# Nanobody contacts on an SRPBCC domain protein

This site asks a binder to cover greasy side chains while accommodating the charged and polar groups beside them. The target is an SRPBCC domain-containing protein from Planctomycetales, and the site spans a helix, neighbouring strands and proline-bearing loops. The binder is a 118-residue nanobody. All structures and binding outcomes here come from computation, with nothing measured.

Target sequence: MKYMLLIYGNENCWTEEERQACMLESMGVCQDLEAKGKFVAASPLHSVATATSLQIRGGQKLITDGPFAETTEQLGGYYIIDVDDLDEALEIAARLPPAKKGTVEIRPVFDVARVSEVSDCDIVSSRELKFSREEVFAAIADPERLARWWGPAGFTNTFHEFDFHPGGNWRFIMHGPDGKDYENHNVFESIVRPDLISLQHVCPPQFHMTMTLTALLNGGTRIHWRQRFADAQIRNAVAKFAGDANEQNFDRLTAELQRGADGSAD

Starting nanobody: EVQLVESGGGLVQAGGSLRLSCAASGSISNFALSRWYRQAPGKQRELVASILDDGKTDYVDSVKGRFTISRDNAENTLYLQMNSLKPEDTAVYYCWDLDTGGFLREYWGQGTQVTVSS

Computed backbone of the complex, before any changes:
Amino acid sequence: MKYMLLIYGNENCWTEEERQACMLESMGVCQDLEAKGKFVAASPLHSVATATSLQIRGGQKLITDGPFAETTEQLGGYYIIDVDDLDEALEIAARLPPAKKGTVEIRPVFDVARVSEVSDCDIVSSRELKFSREEVFAAIADPERLARWWGPAGFTNTFHEFDFHPGGNWRFIMHGPDGKDYENHNVFESIVRPDLISLQHVCPPQFHMTMTLTALLNGGTRIHWRQRFADAQIRNAVAKFAGDANEQNFDRLTAELQRGADGSAD
Amino acid sequence: EVQLVESGGGLVQAGGSLRLSCAASGSISNFALSRWYRQAPGKQRELVASILDDGKTDYVDSVKGRFTISRDNAENTLYLQMNSLKPEDTAVYYCWDLDTGGFLREYWGQGTQVTVSS
């Protein structure tokens, strides 16, 4: 999992000698992390005196000198690391010299590359919905709702397990219109409310799935599905049918969202 | 229900040939993708050959020019013709099929032993 370490400090609390020593020690930490395969990126920033802030309100630009956030500690740099969990990220942050005079803010990085990058192994589908991200996310996060709309047309579901958290199991049976039962087992990987759900489909045939919710200017949502298969041959075989199946599934999601709006009145 | 049953394995001298067969039970005539895998002792299962429903084939480099995958749709049977066999080809060979007709489902055979002696 990737974390960003945001380095905050008071620019006036460092001598030039201290700043140079901090940079050298920080380079040593970066080299150690790189040797262990845990380093992604790092850079110091120039002083906040070089900052420019932009806002747009009602179509009007407001440009000001300096940082947007006026604080006693200023953003002076960043790291991106790839580690197992937050506890490991905290251990690395504690090794950074700026932690002793300032603050290191640790935030998980949203994995846009896993969501937006398309490969020969991917099936990608999207729909624009007239519901907020929170409304769409709620239709995924509620097992009773999800069981009503999940799958192509004519499929129904029996959920056995739905642990909606990273590492949680989603075990269920899809009942096909052909009268056949399809056992399914997913393991949730990332859940970032209300934007992202990713999971590993661990029963054969295996695939990784990412669902991304993007706000539209009209208050609606674009839902984007990426299904990543083991290889391009499997992807191409599935793609003959998956486009129509995913469109049917989006129709069922839309109907569920509409029922939620009407059902609150009913 | 589809079941896959391999046959044609056995002991063969290096440089010899074998033809593996994989018969599918049931009336599935349009598998989207079929494959042979093999697993040598102490190793992970590896892909050997693939055939798509349009007849396009692909092979792992170590068997190119020696092995030929084919399918008889009338008999629902997948084949692997193995020529110029080497001791390194010694493994359990598994057939595999991907069915996309109702929903996604894959099927595995039980495996057949191939042993190549020097």

Numbering runs sequentially along each chain, without an antibody scheme. Every substitution is in the binder and is made on the running best, initially the starting nanobody.

## CDR3 and the target's aromatic patch

The first design is Asp54→Lys/Phe103→Tyr. Asp54, in CDR2, has no stable contact, while Phe103, in CDR3, lies against target Pro152, Phe155, Met174 and Tyr182 and makes a backbone hydrogen bond to Tyr182. What the pair does is boost predicted binding, and it becomes the running best. Lys54 also stays clear of the target. Tyr103 loses the hydrogen bond but keeps the packing and adds target Phe241, while binder Ala32 and Leu33 reach target Ala237. Broader packing may explain the gain, though neither substitution can be credited alone.

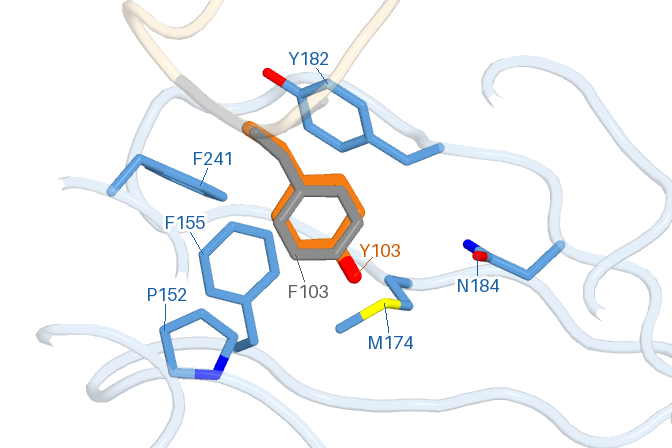
Phe103→Tyr among target Pro152, Phe155, Met174, Tyr182 and Phe241, with the old side chain gray, the new one orange and target residues blue. Throughout, dashed lines are the polar contacts of just the one model drawn; some don't hold up in repeat predictions, and the text doesn't count them.

Next comes Gly102→Arg/Tyr103→Trp/Leu104→Phe/Arg105→Gln. Gly102 only grazes the target, Tyr103 fills the aromatic patch, and Leu104 rests on target Pro205, Val238 and Phe241. Arg105 lies along target Tyr182 and hydrogen-bonds to the Asp181 backbone. The predicted outcome is a less stable complex. Arg102 meets target Asp178 and Phe104 adds Phe207, but Trp103 loses Phe241 and Gln105 makes only glancing contact. Three enlarged neighbours may shift the binder, since its contacts with target Ala237 also go.

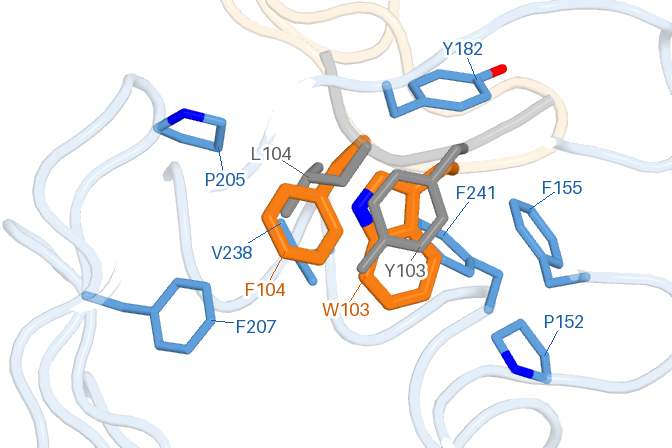
Tyr103→Trp and Leu104→Phe near target Phe155, Tyr182, Pro205, Phe207 and Phe241.

Ser29→Thr/Asp99→Glu/Leu104→Phe/Arg105→Gln repeats the last two substitutions alongside changes at Ser29 in CDR1 and Asp99 in CDR3, neither of which holds a steady contact. Predicted affinity goes down. Thr29 remains free, Glu99 forms a salt bridge with target Lys180, and Phe104 again reaches Phe207. However, Gln105 loses the hydrogen bond, and binder Leu33 and Leu98 lose target Ala237 and Val238, respectively. An exposed salt bridge may be poor compensation for lost packing.

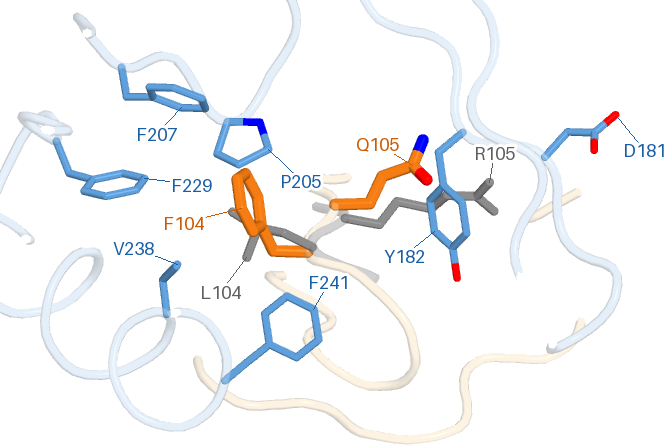
Leu104→Phe and Arg105→Gln near target Asp181, Tyr182, Pro205, Phe207 and Val238.

## The helix face and the proline pair

Leu33→His/Gly102→Tyr/Leu104→Ile/Glu106→Tyr spans both sides of the site. Leu33, in CDR1, sits on target helix residues Gln233, Ile234 and Ala237. In CDR3, Gly102 skims the aromatic patch, Leu104 covers target Pro205, Val238 and Phe241, and Glu106 rests on Pro204 and Pro205. This variant is predicted to be a far worse binder than the running best. It yields no reliable pose, so its contacts cannot be read. Three new rings could crowd the interface, but the cause is unresolved.

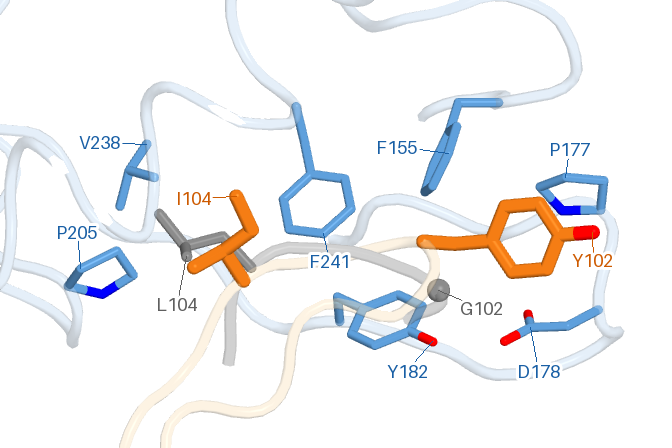
Leu104→Ile and Gly102→Tyr with target Phe155, Asp178, Tyr182, Pro205 and Phe241.

Leu98→Ser/Glu106→Ile changes two CDR3 residues that share target Pro205, with Leu98 also touching Val238 and Glu106 also touching Pro204. The binder carrying them underperforms the running best in the prediction. Ile106 keeps both prolines, but Ser98 makes no lasting contact. Serine is probably too short and polar to replace leucine on this nonpolar surface, although Ile106 may share the blame.

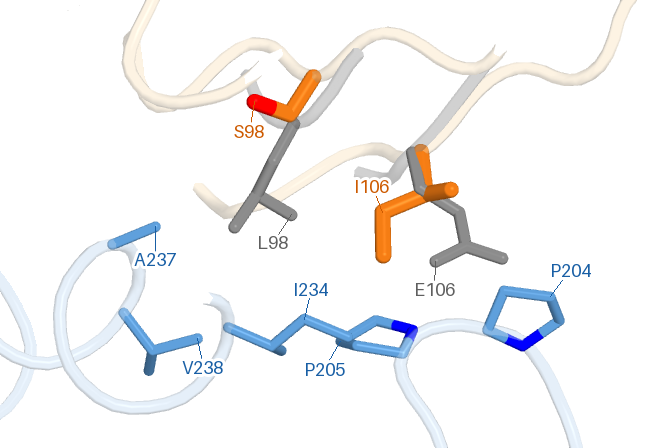
Glu106→Ile and Leu98→Ser near target Pro204, Pro205 and Val238.

Arg105→Gln is then tried alone, removing the arginine that lies on target Tyr182 and bonds to the Asp181 backbone. It leaves predicted binding about where it was, and the running best stands. Gln105 keeps the Tyr182 packing without the hydrogen bond. Neither that bond nor the positive charge seems essential, so the earlier losses probably involve other substitutions.

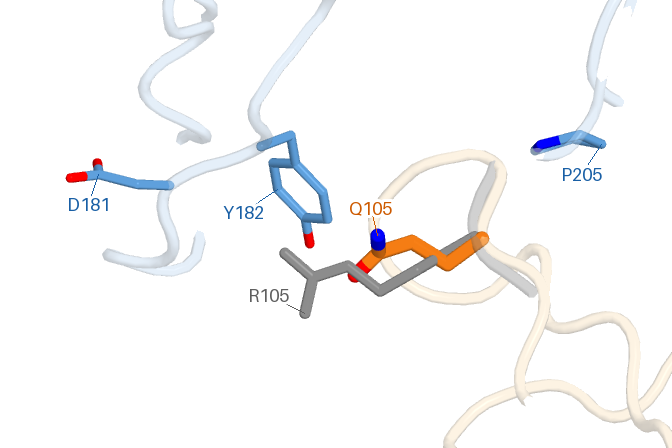
Arg105→Gln beside target Asp181, Tyr182 and Pro205.

Leu33→Tyr puts a ring where leucine meets target Gln233, Ile234 and Ala237. Its effect is to reduce predicted binding sharply. No trustworthy pose emerges. The space against the helix plausibly suits a compact aliphatic group better than a rigid ring, which would also fit the design containing His33.

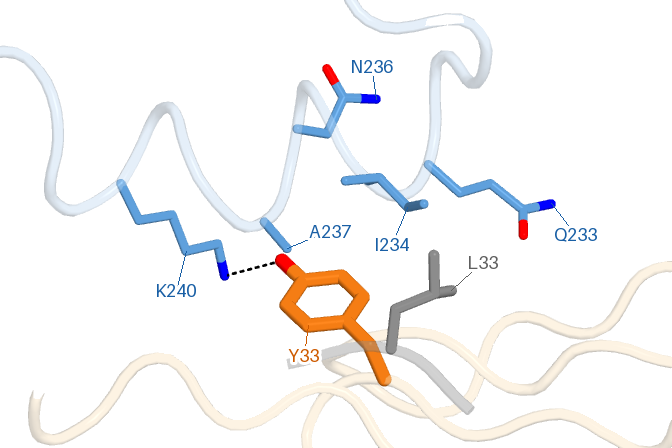
Leu33→Tyr with target Gln233, Ile234, Asn236, Ala237 and Lys240.

Arg105→Gly removes the whole side chain from beside target Tyr182 and Asp181. The modelled complex is strongly destabilized. Gly105 holds no steady contact, and binder Ala32, Leu33 and Leu98 lose packing too. Since glutamine is tolerated, the likely cause is the missing side chain or glycine's backbone freedom loosening CDR3, rather than lost charge.

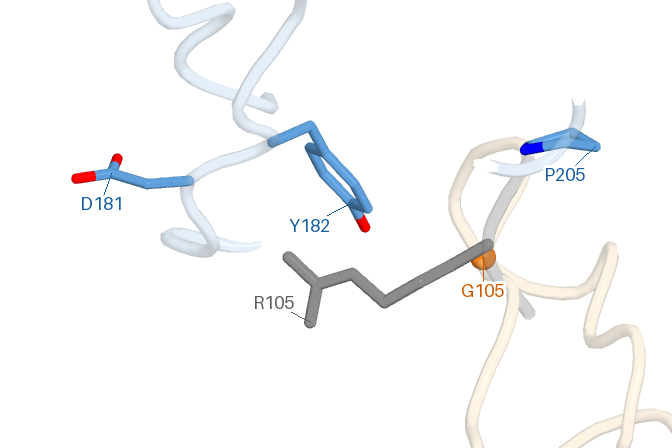
Arg105→Gly beside target Asp181, Tyr182 and Pro205.

Glu106→Ala trims the acidic residue resting on target Pro204 and Pro205. Predicted affinity goes up, making this the running best. Ala106 still touches both prolines and adds a backbone-to-backbone hydrogen bond with Pro204. Binder Trp108 also reaches Pro204, Ser27 makes a backbone hydrogen bond to target Lys180, and Arg105 switches to the target's Glu183 backbone. A small, uncharged side chain probably lets the loop settle closer, as the bulkier isoleucine and tyrosine may not.

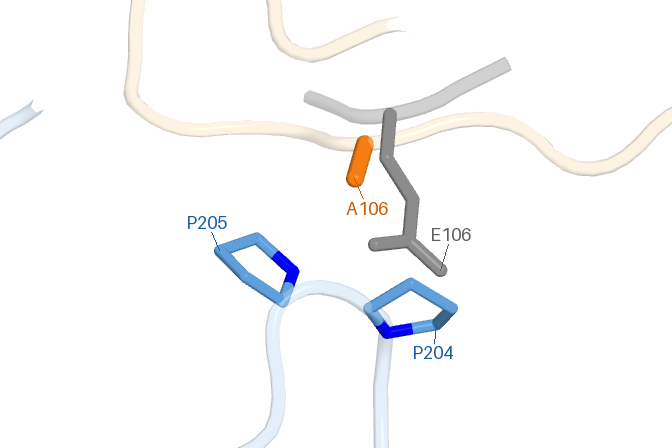
Glu106→Ala against target Pro204 and Pro205.

Leu33→Ile/Leu98→Ser alters the leucine on target Gln233, Ile234 and Ala237 and the one on Pro205 and Val238. The variant is expected to bind far worse than the running best. Ile33 retains only Gln233, Ser98 again sits idle, and binder Leu104 loses target Phe229 and Phe241. Isoleucine branches nearer the backbone and may fit the helix poorly, compounding the loss at position 98, but the effects are not separated.

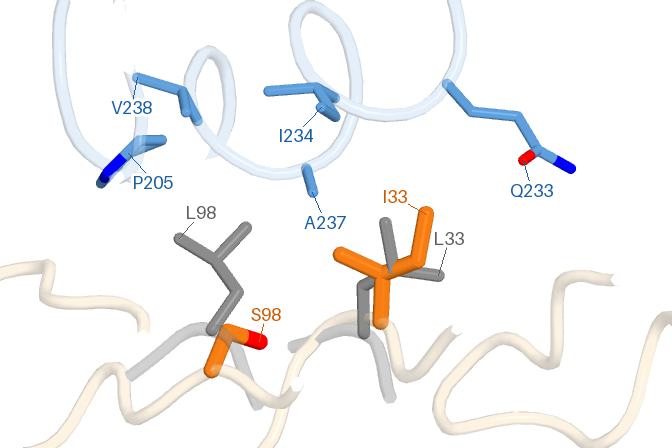
Leu33→Ile and Leu98→Ser near target Pro205, Gln233, Ile234, Ala237 and Val238.

## The polar end of the helix

Arg35→Lys/Ser50→Leu changes two partners of target Gln233. Arg35, in CDR1, hydrogen-bonds to it, forms a salt bridge with Asp231 and leans on Ile234. Ser50, in CDR2, supplies another hydrogen bond. This binder falls far short of the running best in predicted binding. Lys35 preserves the salt bridge and packing, and Leu50 touches Gln233, but both hydrogen bonds vanish. Covering the glutamine's amide while removing its partners is probably costly, and keeping the charge does not make up for it.

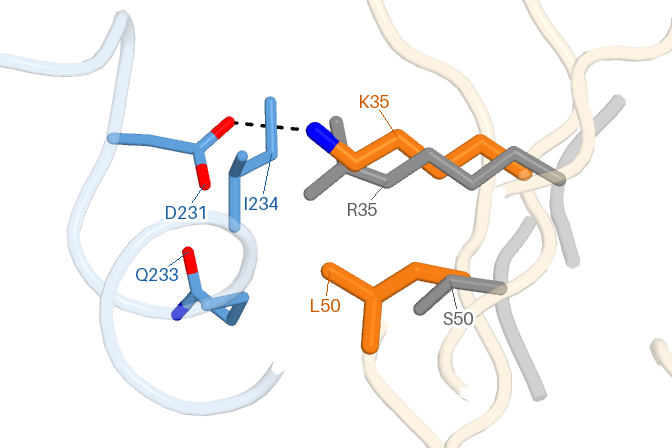
Arg35→Lys and Ser50→Leu around target Asp231, Gln233 and Ile234.

## The CDR3 tip and the interface rim

In Thr100→Val/Gly102→Ala/Leu104→Phe/Arg105→Gln, the outgoing Thr100 touches target Phe241, and Gly102 brushes Phe155, Asp178, Tyr182 and Phe241. Leu104 covers target Pro205, Phe229, Val238 and Phe241, while Arg105 bonds to the Glu183 backbone. Together the substitutions push predicted binding upward and are carried forward.

Val100 offers target Phe241 a wholly nonpolar side chain, Ala102 settles on Phe155 and Asp178, and Phe104 trades Phe241 for Phe207. Gln105 makes only light contact, while binder Asp99 gains a salt bridge to target Lys180. Modest additions of nonpolar surface probably improve the fit. Phe104 and Gln105 also appear in two less favorable designs, so their surroundings seem to matter, and no single substitution earns the credit.

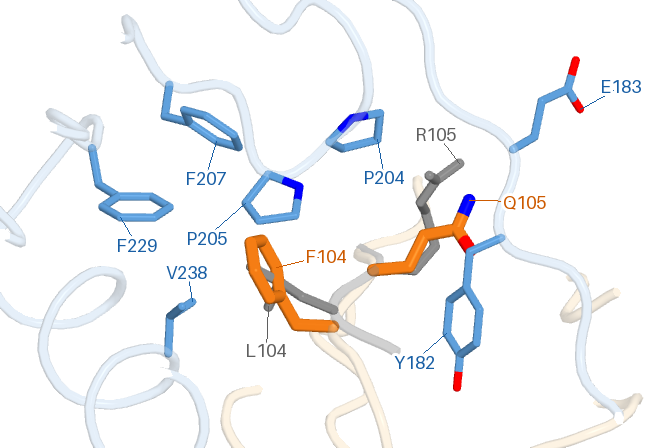
Leu104→Phe and Arg105→Gln near target Tyr182, Glu183, Pro205, Phe207 and Phe229, with the old binder laid onto the new pose.

Ala32→Pro/Leu52→Lys changes CDR1 and CDR2 residues that merely skim target Ala237 and Gln233, respectively. The pair leaves predicted binding essentially as it was and is not kept. Pro32 sits more firmly on Ala237, while Lys52 remains marginal. Both probably bury too little surface to matter.

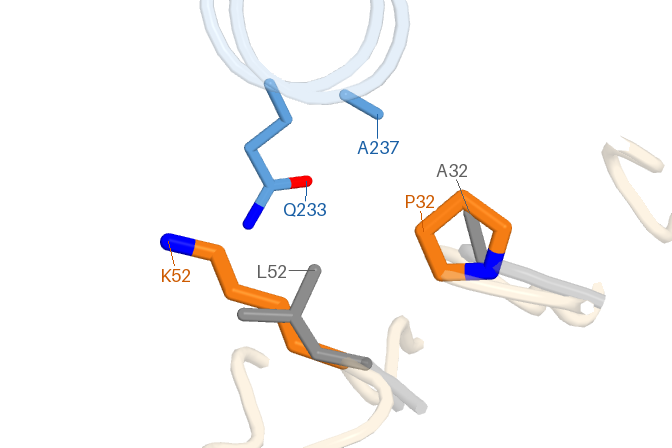
Ala32→Pro and Leu52→Lys near target Gln233 and Ala237.

Lys54→Phe replaces a CDR2 residue with no steady partner. The computed stability of the complex is about unchanged, and lysine stays. Phe54 finds no partner either, suggesting that this position lies outside the working interface.

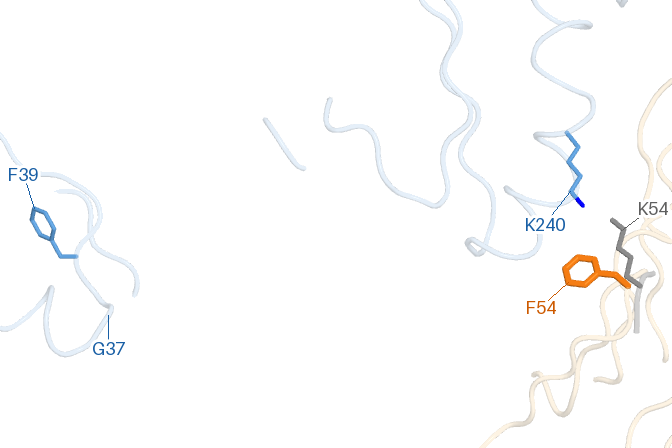
Lys54→Phe with target Gly37, Phe39 and Lys240.

Tyr103→Phe restores the original ring against target Pro152, Phe155, Met174 and Tyr182. Predicted affinity is roughly flat, and tyrosine is retained. Phe103 makes the same contacts, so the ring seems to matter more than the hydroxyl. With position 54 also indifferent in this background, the first design's gain remains unexplained.

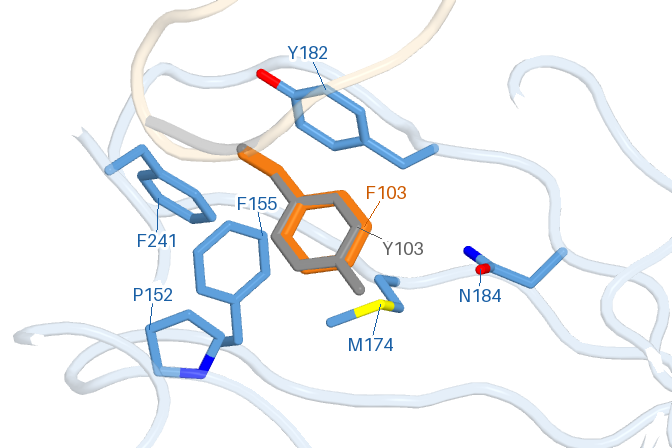
Tyr103→Phe among target Pro152, Phe155, Met174, Tyr182 and Phe241.

Ile28→Glu places an acid where CDR1 lightly touches target Lys180. This variant is predicted to be about as good a binder as the running best, and is not adopted. Glu28 forms no salt bridge, and binder Ser27 and Asp99 lose their bonds to Lys180, while binder Asp53 pairs with target Lys240. These peripheral polar contacts appear to be exchangeable.

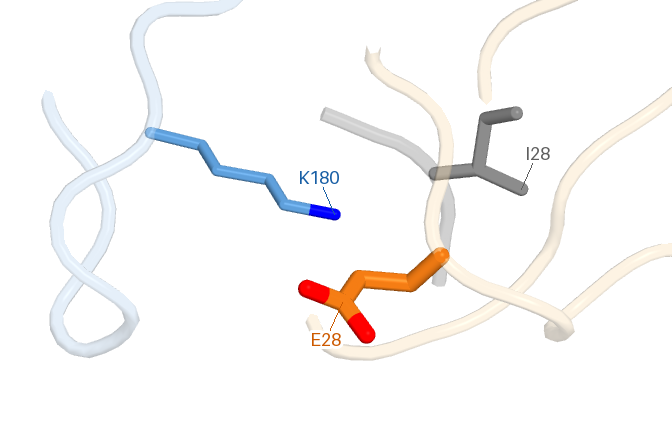
Ile28→Glu beside target Lys180.

## The assembled interface

The best design overall carries Asp54→Lys/Thr100→Val/Gly102→Ala/Phe103→Tyr/Leu104→Phe/Arg105→Gln/Glu106→Ala. It has a confidently modelled interface and is predicted to bind far better than the start.

Final nanobody: EVQLVESGGGLVQAGGSLRLSCAASGSISNFALSRWYRQAPGKQRELVASILDKGKTDYVDSVKGRFTISRDNAENTLYLQMNSLKPEDTAVYYCWDLDVGAYFQAYWGQGTQVTVSS

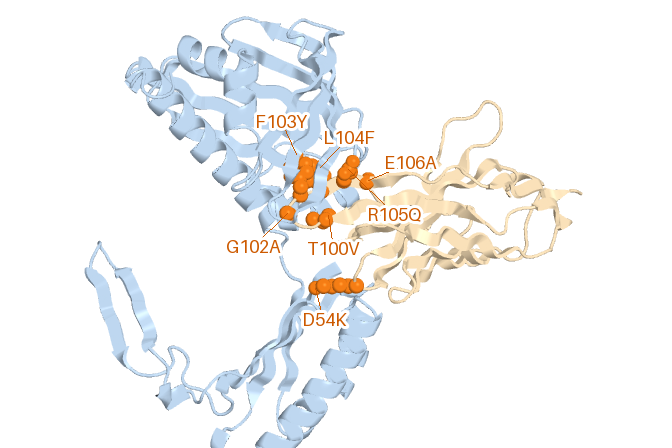
The whole final complex, with the target pale blue, the binder pale orange and side chains that differ from the start as orange spheres.

The predictions favor nonpolar CDR3 packing. Binder position 103 suits tyrosine or phenylalanine against the target's Phe155, Met174 and Tyr182, and position 98 suits leucine against Pro205. Val100, Ala102 and Phe104 are favored as a group, accompanied by Gln105. Position 106 does best with alanine, which lets the backbone approach target Pro204.

At the target helix, the predictions favor binder Leu33 on Ile234, with Arg35 and Ser50 hydrogen-bonding to Gln233 and Arg35 also pairing with Asp231. They disfavor removing both hydrogen bonds, a ring at binder position 33, glycine at 105, and combinations with serine at 98 or several bulky CDR3 additions. Binder positions 28, 32, 52 and 54 tolerate the changes tried, but offer little predicted gain.